# A nanobody against a bacterial DUF5615 domain-containing protein

Our target is a DUF5615 domain-containing protein from bacteria.

Target sequence: MAGAPDAEVYQTALGKEAVLVTTDRGFGDVRSYPPSSHHGIIVLNVSPDPGQVRAVHRTLTMMLQTETSFAGTLFIVDGKKYRKRKQP

Starting nanobody, numbered sequentially along the chain: EVQLLESGGGEVQPGGSLRLSCAASGFTVSNYAMSWYRQAPGKQREWVSTIMKGKITLYAESVKGRFTISRDNAKNTLYLQMSSLRAEDTAVYYCAKLYGNTVLYGTPDAAYWGQGTLVTVKP

Folding the sequences together gives this model.
Amino acid sequence: MAGAPDAEVYQTALGKEAVLVTTDRGFGDVRSYPPSSHHGIIVLNVSPDPGQVRAVHRTLTMMLQTETSFAGTLFIVDGKKYRKRKQP
Amino acid sequence: EVQLLESGGGEVQPGGSLRLSCAASGFTVSNYAMSWYRQAPGKQREWVSTIMKGKITLYAESVKGRFTISRDNAKNTLYLQMSSLRAEDTAVYYCAKLYGNTVLYGTPDAAYWGQGTLVTVKP
Repeated sequence: MAGAPDAEVYQTALGKEAVLVTTDRGFGDVRSYPPSSHHGIIVLNVSPDPGQVRAVHRTLTMMLQTETSFAGTLFIVDGKKYRKRKQP
Repeated sequence: EVQLLESGGGEVQPGGSLRLSCAASGFTVSNYAMSWYRQAPGKQREWVSTIMKGKITLYAESVKGRFTISRDNAKNTLYLQMSSLRAEDTAVYYCAKLYGNTVLYGTPDAAYWGQGTLVTVKP
């Protein structure tokens, strides 16, 4: 598969104990990617609007400066705030 | 067929600037997360910077404020503008195409790699 399926990317992240950062909202599906199973997933909810891109980037930058650990956590980042989900 | 061709490396004095280019073919650069990595002699390849679809950029702490990643969609080309260069920036720099718009933060993994371009910061 030329673009590598999402499952392959996810398994690579697990094997490397890496945080997965993506604009693909499918990675926010906790049934497919349970937070308890990974080292962090950050989903960026960004629209094509340049102002929204800048706002999401600002939120992401602030989150990366604030959070000390991403393990076991799903982060959803938008232009105003971010949310954390540690369960199931 | 995906191809990534880096250029722009060379010798530079400390404090100097270089712009690296990565001409891409076989895919549209703006549709993918793209990264720069570097490998100094005797060391492991390390992540430098990523630009994601939607122009969100990420930088390793060691280069933040000094390097700027960008792309030119009309030329299908990725850039790394490097400034305030230091001896520790001496390395072979690699352009990388990631899987879709997904990056593995803090680890050197990519779907495709270029051949690299050497940057040498003189003592």

Every structure and outcome we will see is a computer prediction, and no binding has been measured.

## CDR3 beside the target's Val9 and Thr22

Our first candidate changes the binder's threonine 102 to leucine. This CDR3 threonine rests against the target's Val9, Leu20 and Thr22, and hydrogen-bonds to Thr22. When the substitution is applied, contact with the target should weaken, according to the prediction. The variant has no reliable placement, so we can only infer why: leucine is bulkier and lacks the hydroxyl, and either could matter.

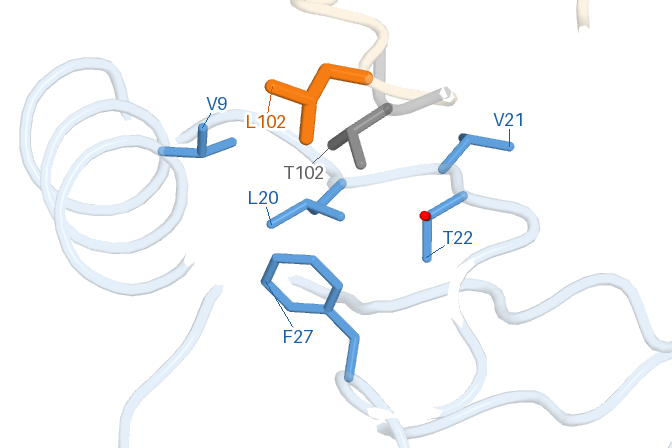
Threonine 102 to leucine, overlaid on the earlier pose, with the old side chain gray, the new one orange, and target residues including Val9, Leu20 and Thr22 blue. Throughout, dashed lines are the polar contacts of just the one model drawn; the text follows the consensus of the predictions, so the two can differ.

Back on the starting design, we change tyrosine 99 to leucine. The CDR3 tyrosine lies against the target's Ala4 and Val9. This substitution is a predicted loss for binding. No clear binding position emerges, and perhaps a branched side chain cannot cover these small nonpolar residues as a broad ring does.

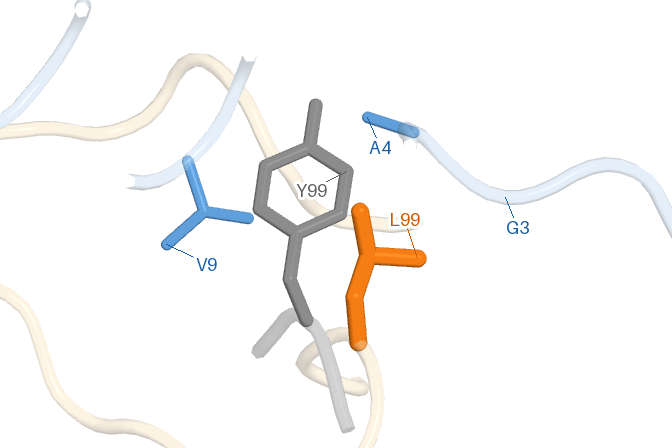
Tyrosine 99 to leucine, beside the target's Gly3, Ala4 and Val9.

Next comes asparagine 101 to leucine, also in CDR3. The asparagine makes backbone hydrogen bonds with the target's Thr22 and Thr23, and both touches Thr23 and bonds to it again. This variant's modelled engagement with the target likely fades sharply. Its placement is uncertain, but a leucine side chain cannot hydrogen-bond, which probably suits this polar patch poorly.

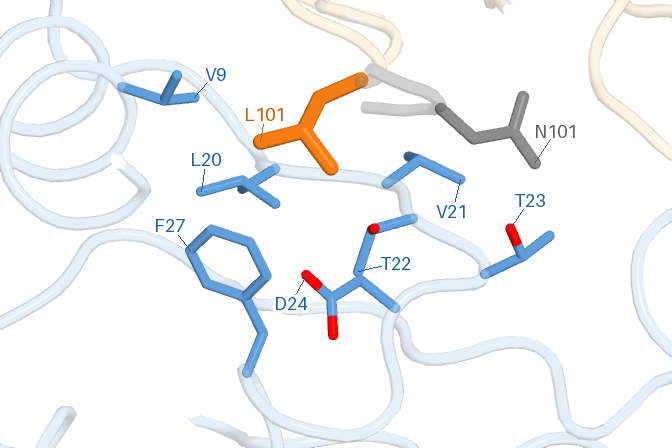
Asparagine 101 to leucine, overlaid on the earlier pose near the target's Thr22, Thr23 and Asp24.

Now we change the binder's tyrosine 99 to aspartate, again replacing the ring that meets the target's Ala4 and Val9. This is predicted to render the binder less potent at binding. We get no dependable arrangement to inspect, though a charge would plausibly be costly to bury against nonpolar side chains.

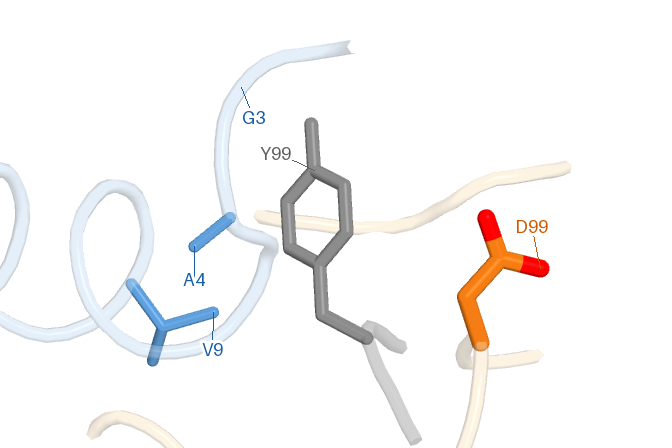
Tyrosine 99 to aspartate, with the target's Gly3, Ala4 and Val9.

What about tyrosine 99 to proline, at that same contact with the target's Ala4 and Val9? With this substitution, modelled contact should weaken. The binding position is again unresolved. Proline may constrain the loop, but the simplest reading of all three replacements is that they miss the tyrosine's broad surface.

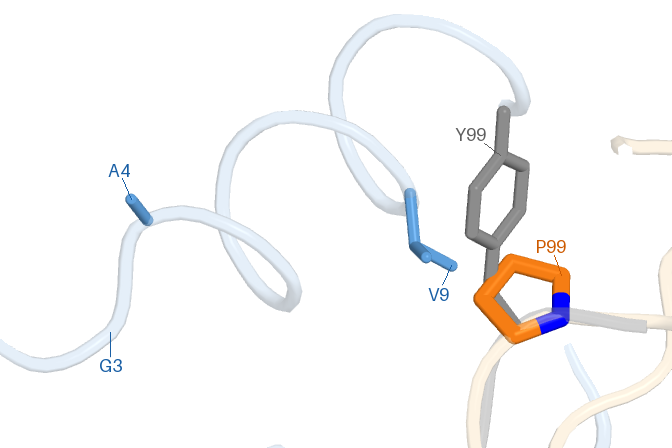
Tyrosine 99 to proline, facing the target's Gly3, Ala4 and Val9.

## CDR2 and CDR3 along a target strand and helix

In CDR2, we change methionine 52 to aspartate. The methionine leans on Val21 and Thr22, in a strand of the target. The substitution is a large predicted loss for binding. The complex cannot be placed with confidence, perhaps because a short, charged group is a poor stand-in for a long, hydrophobic one.

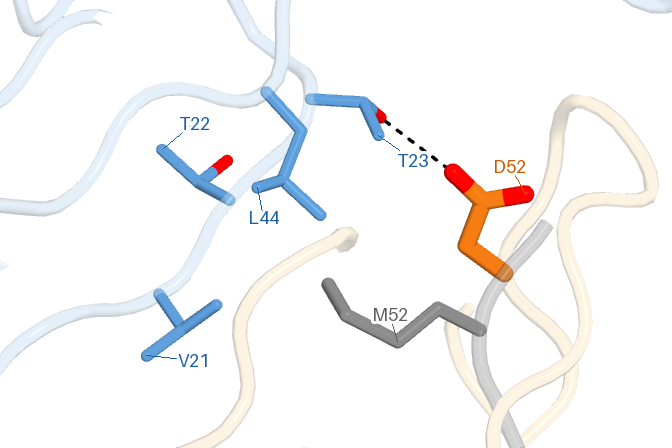
Methionine 52 to aspartate, near the target's Val21, Thr22, Thr23 and Leu44.

Further along CDR2 comes threonine 57 to glutamine. The threonine has a backbone hydrogen bond to His57, in a target helix. This variant's computed engagement likely fades, so the starting design remains the running best. No trustworthy arrangement results, and a backbone bond alone does not explain why the side chain matters.

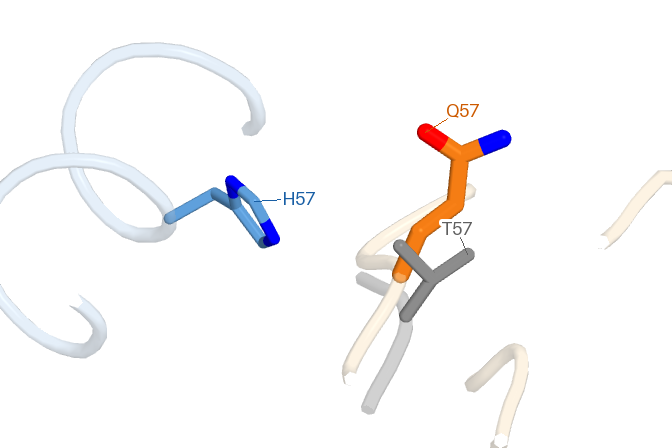
The binder's threonine 57 to glutamine, beside the target's His57.

Returning to CDR3, we change tyrosine 105 to leucine. The tyrosine touches the target's Val19 and pairs with it through a hydrogen bond between backbones. The substitution is predicted to render the binder far more potent at binding, and this candidate becomes the running best.

Leucine keeps those contacts and also reaches the target's Val21. Elsewhere, the binder's Ile56 picks up the target's Val53, while the binder's Asp109 leaves the target's Lys16. A branched aliphatic side chain probably nests against the strand's valines better than a flat ring does.

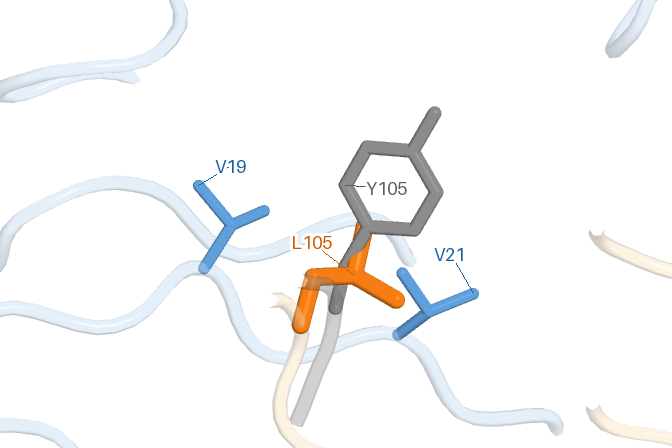
Tyrosine 105 to leucine, with the target's Val19 and Val21.

## CDR2 and the surface around the target's Val53

Carrying Leu105 forward, we change the binder's isoleucine 56 to tyrosine. The isoleucine sits among the target's Leu44, Val53 and His57. When this substitution is applied, predicted contact should weaken greatly.

The ring touches the target's Thr23, Leu44, Val46, Val53 and Val56, and the binder's Lys64 and Thr102 gain contacts too. But the binder's Thr57 and Asn101 lose their backbone hydrogen bonds to the target's His57 and Thr23, respectively. The larger residue seems to shift the binder, at a cost that extra packing does not repay.

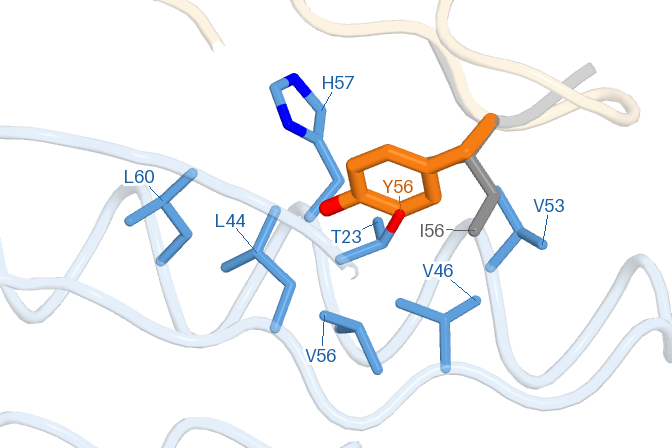
Isoleucine 56 to tyrosine, with the old binder overlaid on the new pose near the target's Leu44, Val53 and His57.

We then try isoleucine 56 to leucine, at the same site among the target's Leu44, Val53 and His57. This is a computed loss for binding. Leucine trades the target's Val53 for Val56. The binder's Met52 and Leu105 slip off the target's Val21 and Val19, respectively, although a contact with the target's Val9 and a salt bridge to its Lys16 appear. Since size is unchanged, isoleucine's shape probably matters.

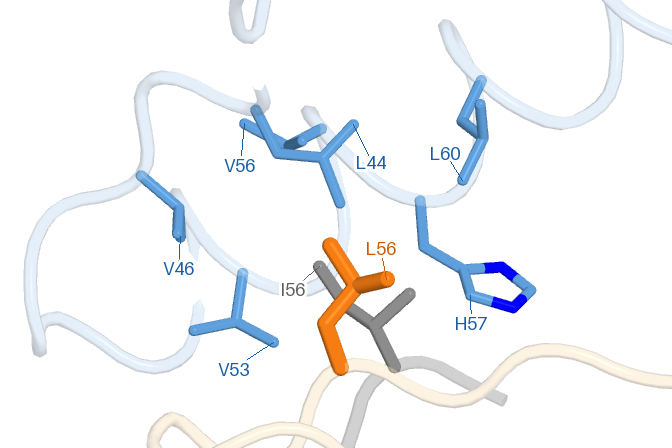
Isoleucine 56 to leucine, among the target's Leu44, Val53, Val56 and His57.

The next candidate changes leucine 58 to glutamine, where CDR2 rests on the target's Val21. Its predicted engagement likely fades markedly. There is no reliable complex to examine, but a polar amide is presumably a poor partner for valine.

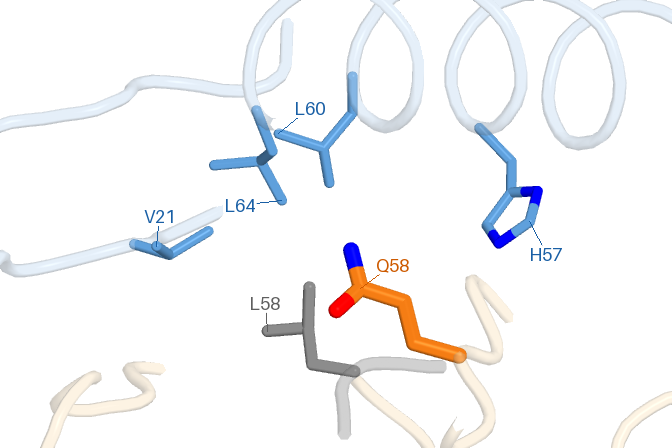
Leucine 58 to glutamine, near the target's Val21, His57, Leu60 and Leu64.

Now consider the binder's glycine 54 to lysine. The glycine only grazes the target's Val53. The substitution is expected to render the binder less potent at binding. Lysine merely brushes the target's Val46 and Val53, and the binder's Ile56 loses the target's His57. We seem to have put a charge beside a nonpolar patch with little packing in return.

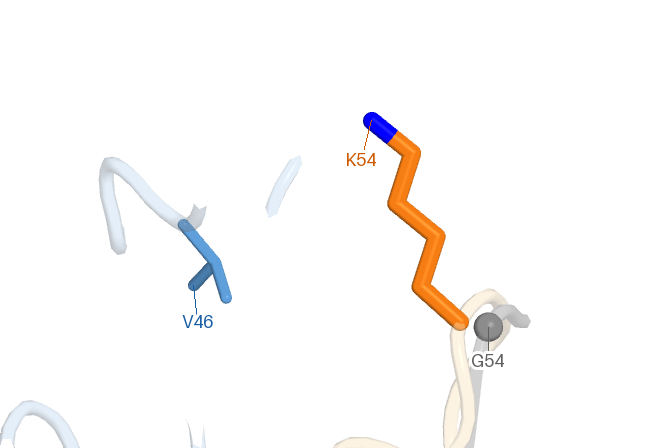
Glycine 54 to lysine, with the old binder overlaid on the new pose beside the target's Val46.

At the same position, just skimming the target's Val53, we try glycine 54 to tyrosine. With this substitution, modelled contact should strengthen, and we have a new running best.

The ring spreads over the target's Val46, Ser47, Pro48 and Val53. The binder's Thr102 gains the target's Val9, while the binder's Asn101 and Leu105 give up packing against the target's Thr23 and Val19. Aromatic rings pack well against proline and valine, so the newly covered surface probably outweighs those losses.

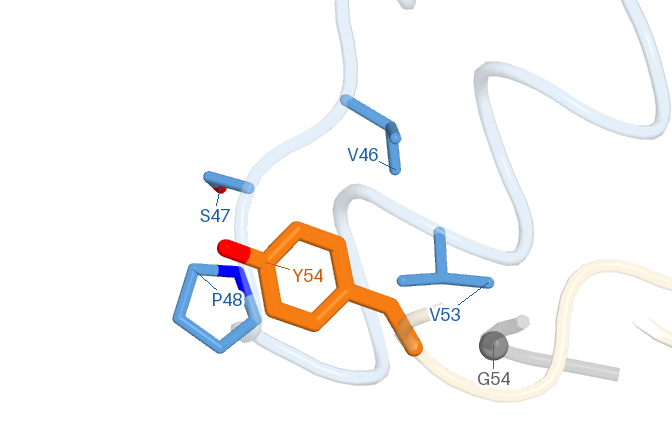
Glycine 54 to tyrosine, with the target's Val46, Ser47, Pro48 and Val53.

## Around the target's Val21, Thr22 and His57

With Tyr54 and Leu105 in the binder, we change threonine 102 to histidine. The threonine touches the target's Val9, Leu20 and Thr22, hydrogen-bonding to the last. The substitution is a predicted loss for binding.

Histidine keeps all of this and adds the target's Phe27, and the binder's Asp109 forms a salt bridge with the target's Lys16. Yet the binder's Tyr99 loses the target's Val9. The contacts give no clear explanation, but together with the earlier leucine, this suggests that a small residue fits best.

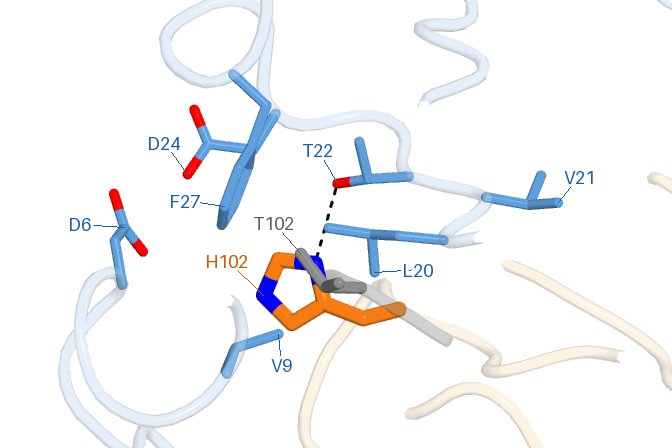
Threonine 102 to histidine, among the target's Val9, Leu20, Thr22 and Phe27.

Next is the binder's methionine 52 to serine, replacing the side chain that lies on the target's Val21 and Thr22. This variant's computed engagement likely fades steeply. Serine makes no lasting contact, although the binder's Tyr54 and Leu105 pick up the target's Thr23 and Val19. Serine is uncharged, so what it shares with the earlier aspartate is probably a lack of hydrophobic bulk.

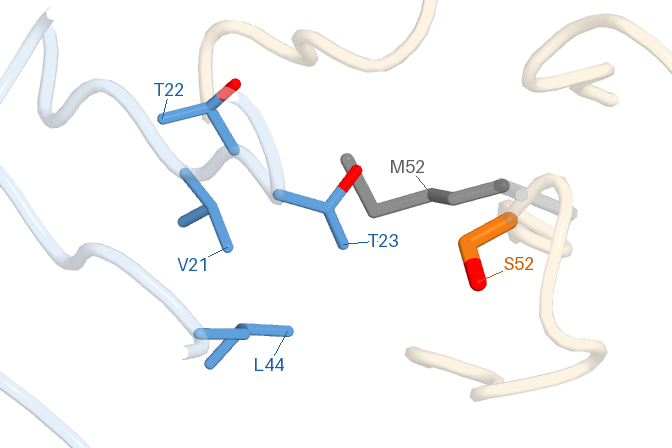
Methionine 52 to serine, with the target's Val21, Thr22, Thr23 and Leu44.

We now change the binder's threonine 57 to serine, at the backbone hydrogen bond to the target's His57. This is predicted to leave the binder about as potent as before, and the running best keeps threonine. The bond persists, suggesting that threonine's methyl group contributes little, even though the longer glutamine fares worse.

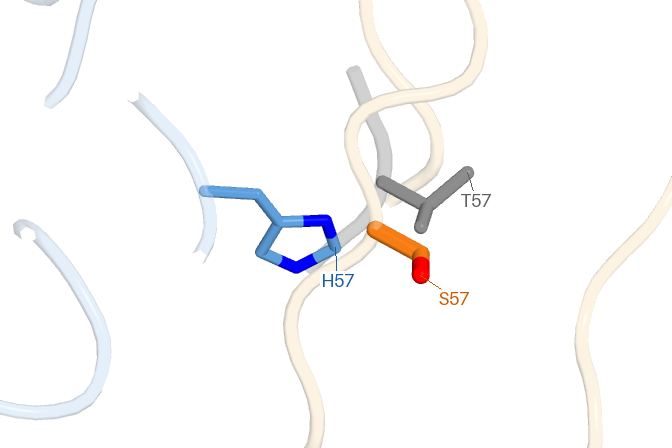
The binder's threonine 57 to serine, beside the target's His57.

Next door, we change leucine 58 to phenylalanine, where the binder meets the target's Val21. When this substitution is applied, computed contact should weaken substantially. The ring touches the target's Leu60 instead, and the binder's Val103 also stops packing against Val21. A salt bridge appears between the binder's Asp109 and the target's Lys16, but apparently cannot make up for uncovering that valine.

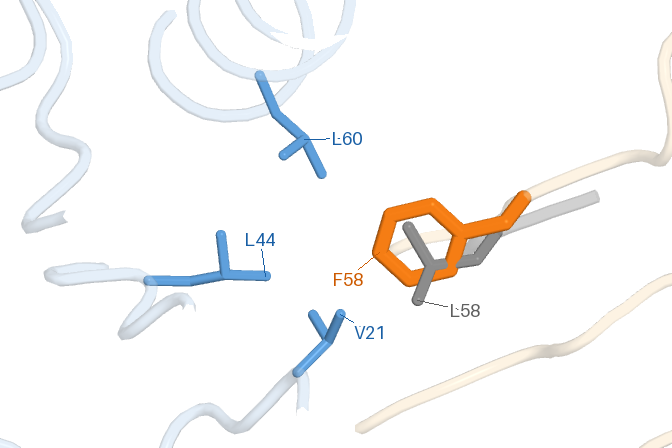
Leucine 58 to phenylalanine, near the target's Val21, Leu44 and Leu60.

Another candidate changes the binder's methionine 52 to phenylalanine, again at the contact with the target's Val21 and Thr22. This is a predicted gain for binding, and it becomes the running best.

The ring keeps the target's Val21 and exchanges Thr22 for Thr23 and Leu44, while the binder's Ile56 gains the target's Val56. A large, rigid hydrophobic group seems to bridge the target's strands here, as neither aspartate nor serine could.

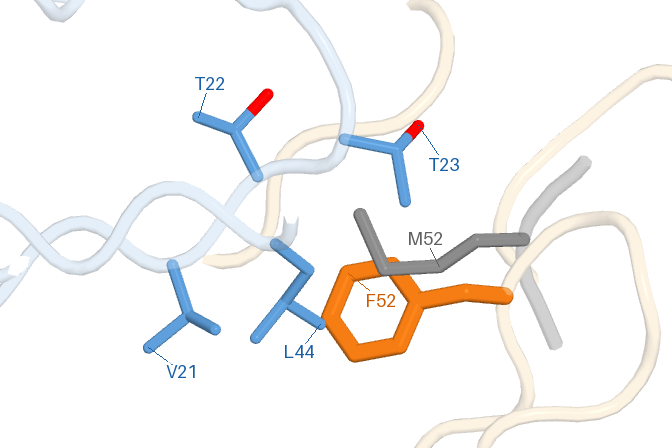
Methionine 52 to phenylalanine, with the target's Val21, Thr22, Thr23 and Leu44.

Keeping Phe52, we change the binder's leucine 58 to histidine. The leucine still rests on the target's Val21. This variant's modelled engagement likely fades sharply. Histidine meets the target's Leu64 instead, and the binder's Tyr99 loses the target's Gly3. As with glutamine and phenylalanine, the likely problem is losing leucine's fit against that valine.

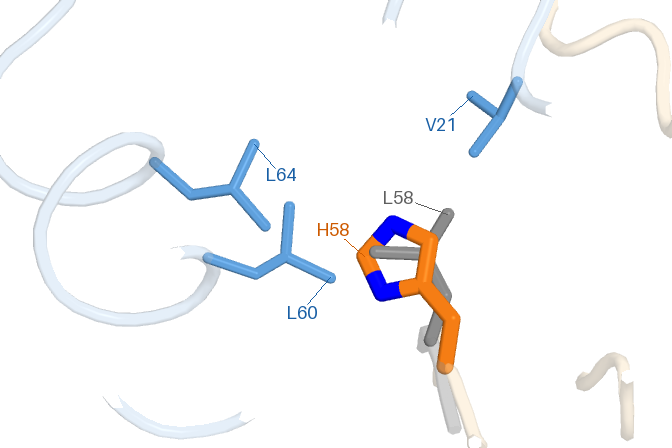
Leucine 58 to histidine, near the target's Val21, Leu60 and Leu64.

## The interface as a whole

The best candidate overall combines tyrosine 105 to leucine, glycine 54 to tyrosine and methionine 52 to phenylalanine. It is predicted to bind far better than the start, and its interface is modelled with confidence.

Final sequence: EVQLLESGGGEVQPGGSLRLSCAASGFTVSNYAMSWYRQAPGKQREWVSTIFKYKITLYAESVKGRFTISRDNAKNTLYLQMSSLRAEDTAVYYCAKLYGNTVLLGTPDAAYWGQGTLVTVKP

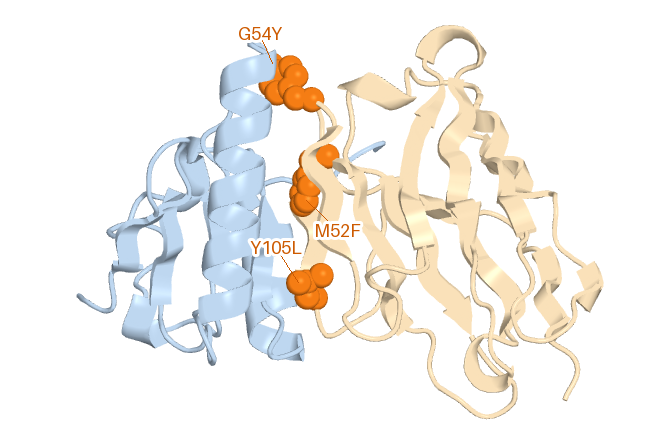
The final complex, with the target pale blue, the binder pale orange, and side chains that differ from the start as orange spheres.

So what does this target want? The predictions favor a CDR3 that runs along the target from Val19 to Thr23, held by backbone hydrogen bonds from the binder's Asn101, Val103 and Leu105. Among the side chains tried, they prefer a broad tyrosine at binder position 99, a polar asparagine at 101, a small threonine at 102 and an aliphatic leucine at 105. The binder's Leu104 also lies against the target's Thr12, Ala13 and Leu20, though no candidate tests it.

In CDR2, the predictions favor aromatic rings at 52 and 54, isoleucine at 56, a small threonine or serine at 57, and leucine at 58. The two loops converge on the target's Val21, which the binder's Phe52, Leu58, Val103 and Leu105 all cover.

The predictions argue against short polar residues at binder position 52, lysine at 54, removing the ring at 99, and larger residues at 56, 57 or 102. They also disfavor a polar amide or a ring at 58. An added contact or salt bridge is no guarantee of improvement: the favored design fills out the hydrophobic surface while keeping its backbone hydrogen bonds.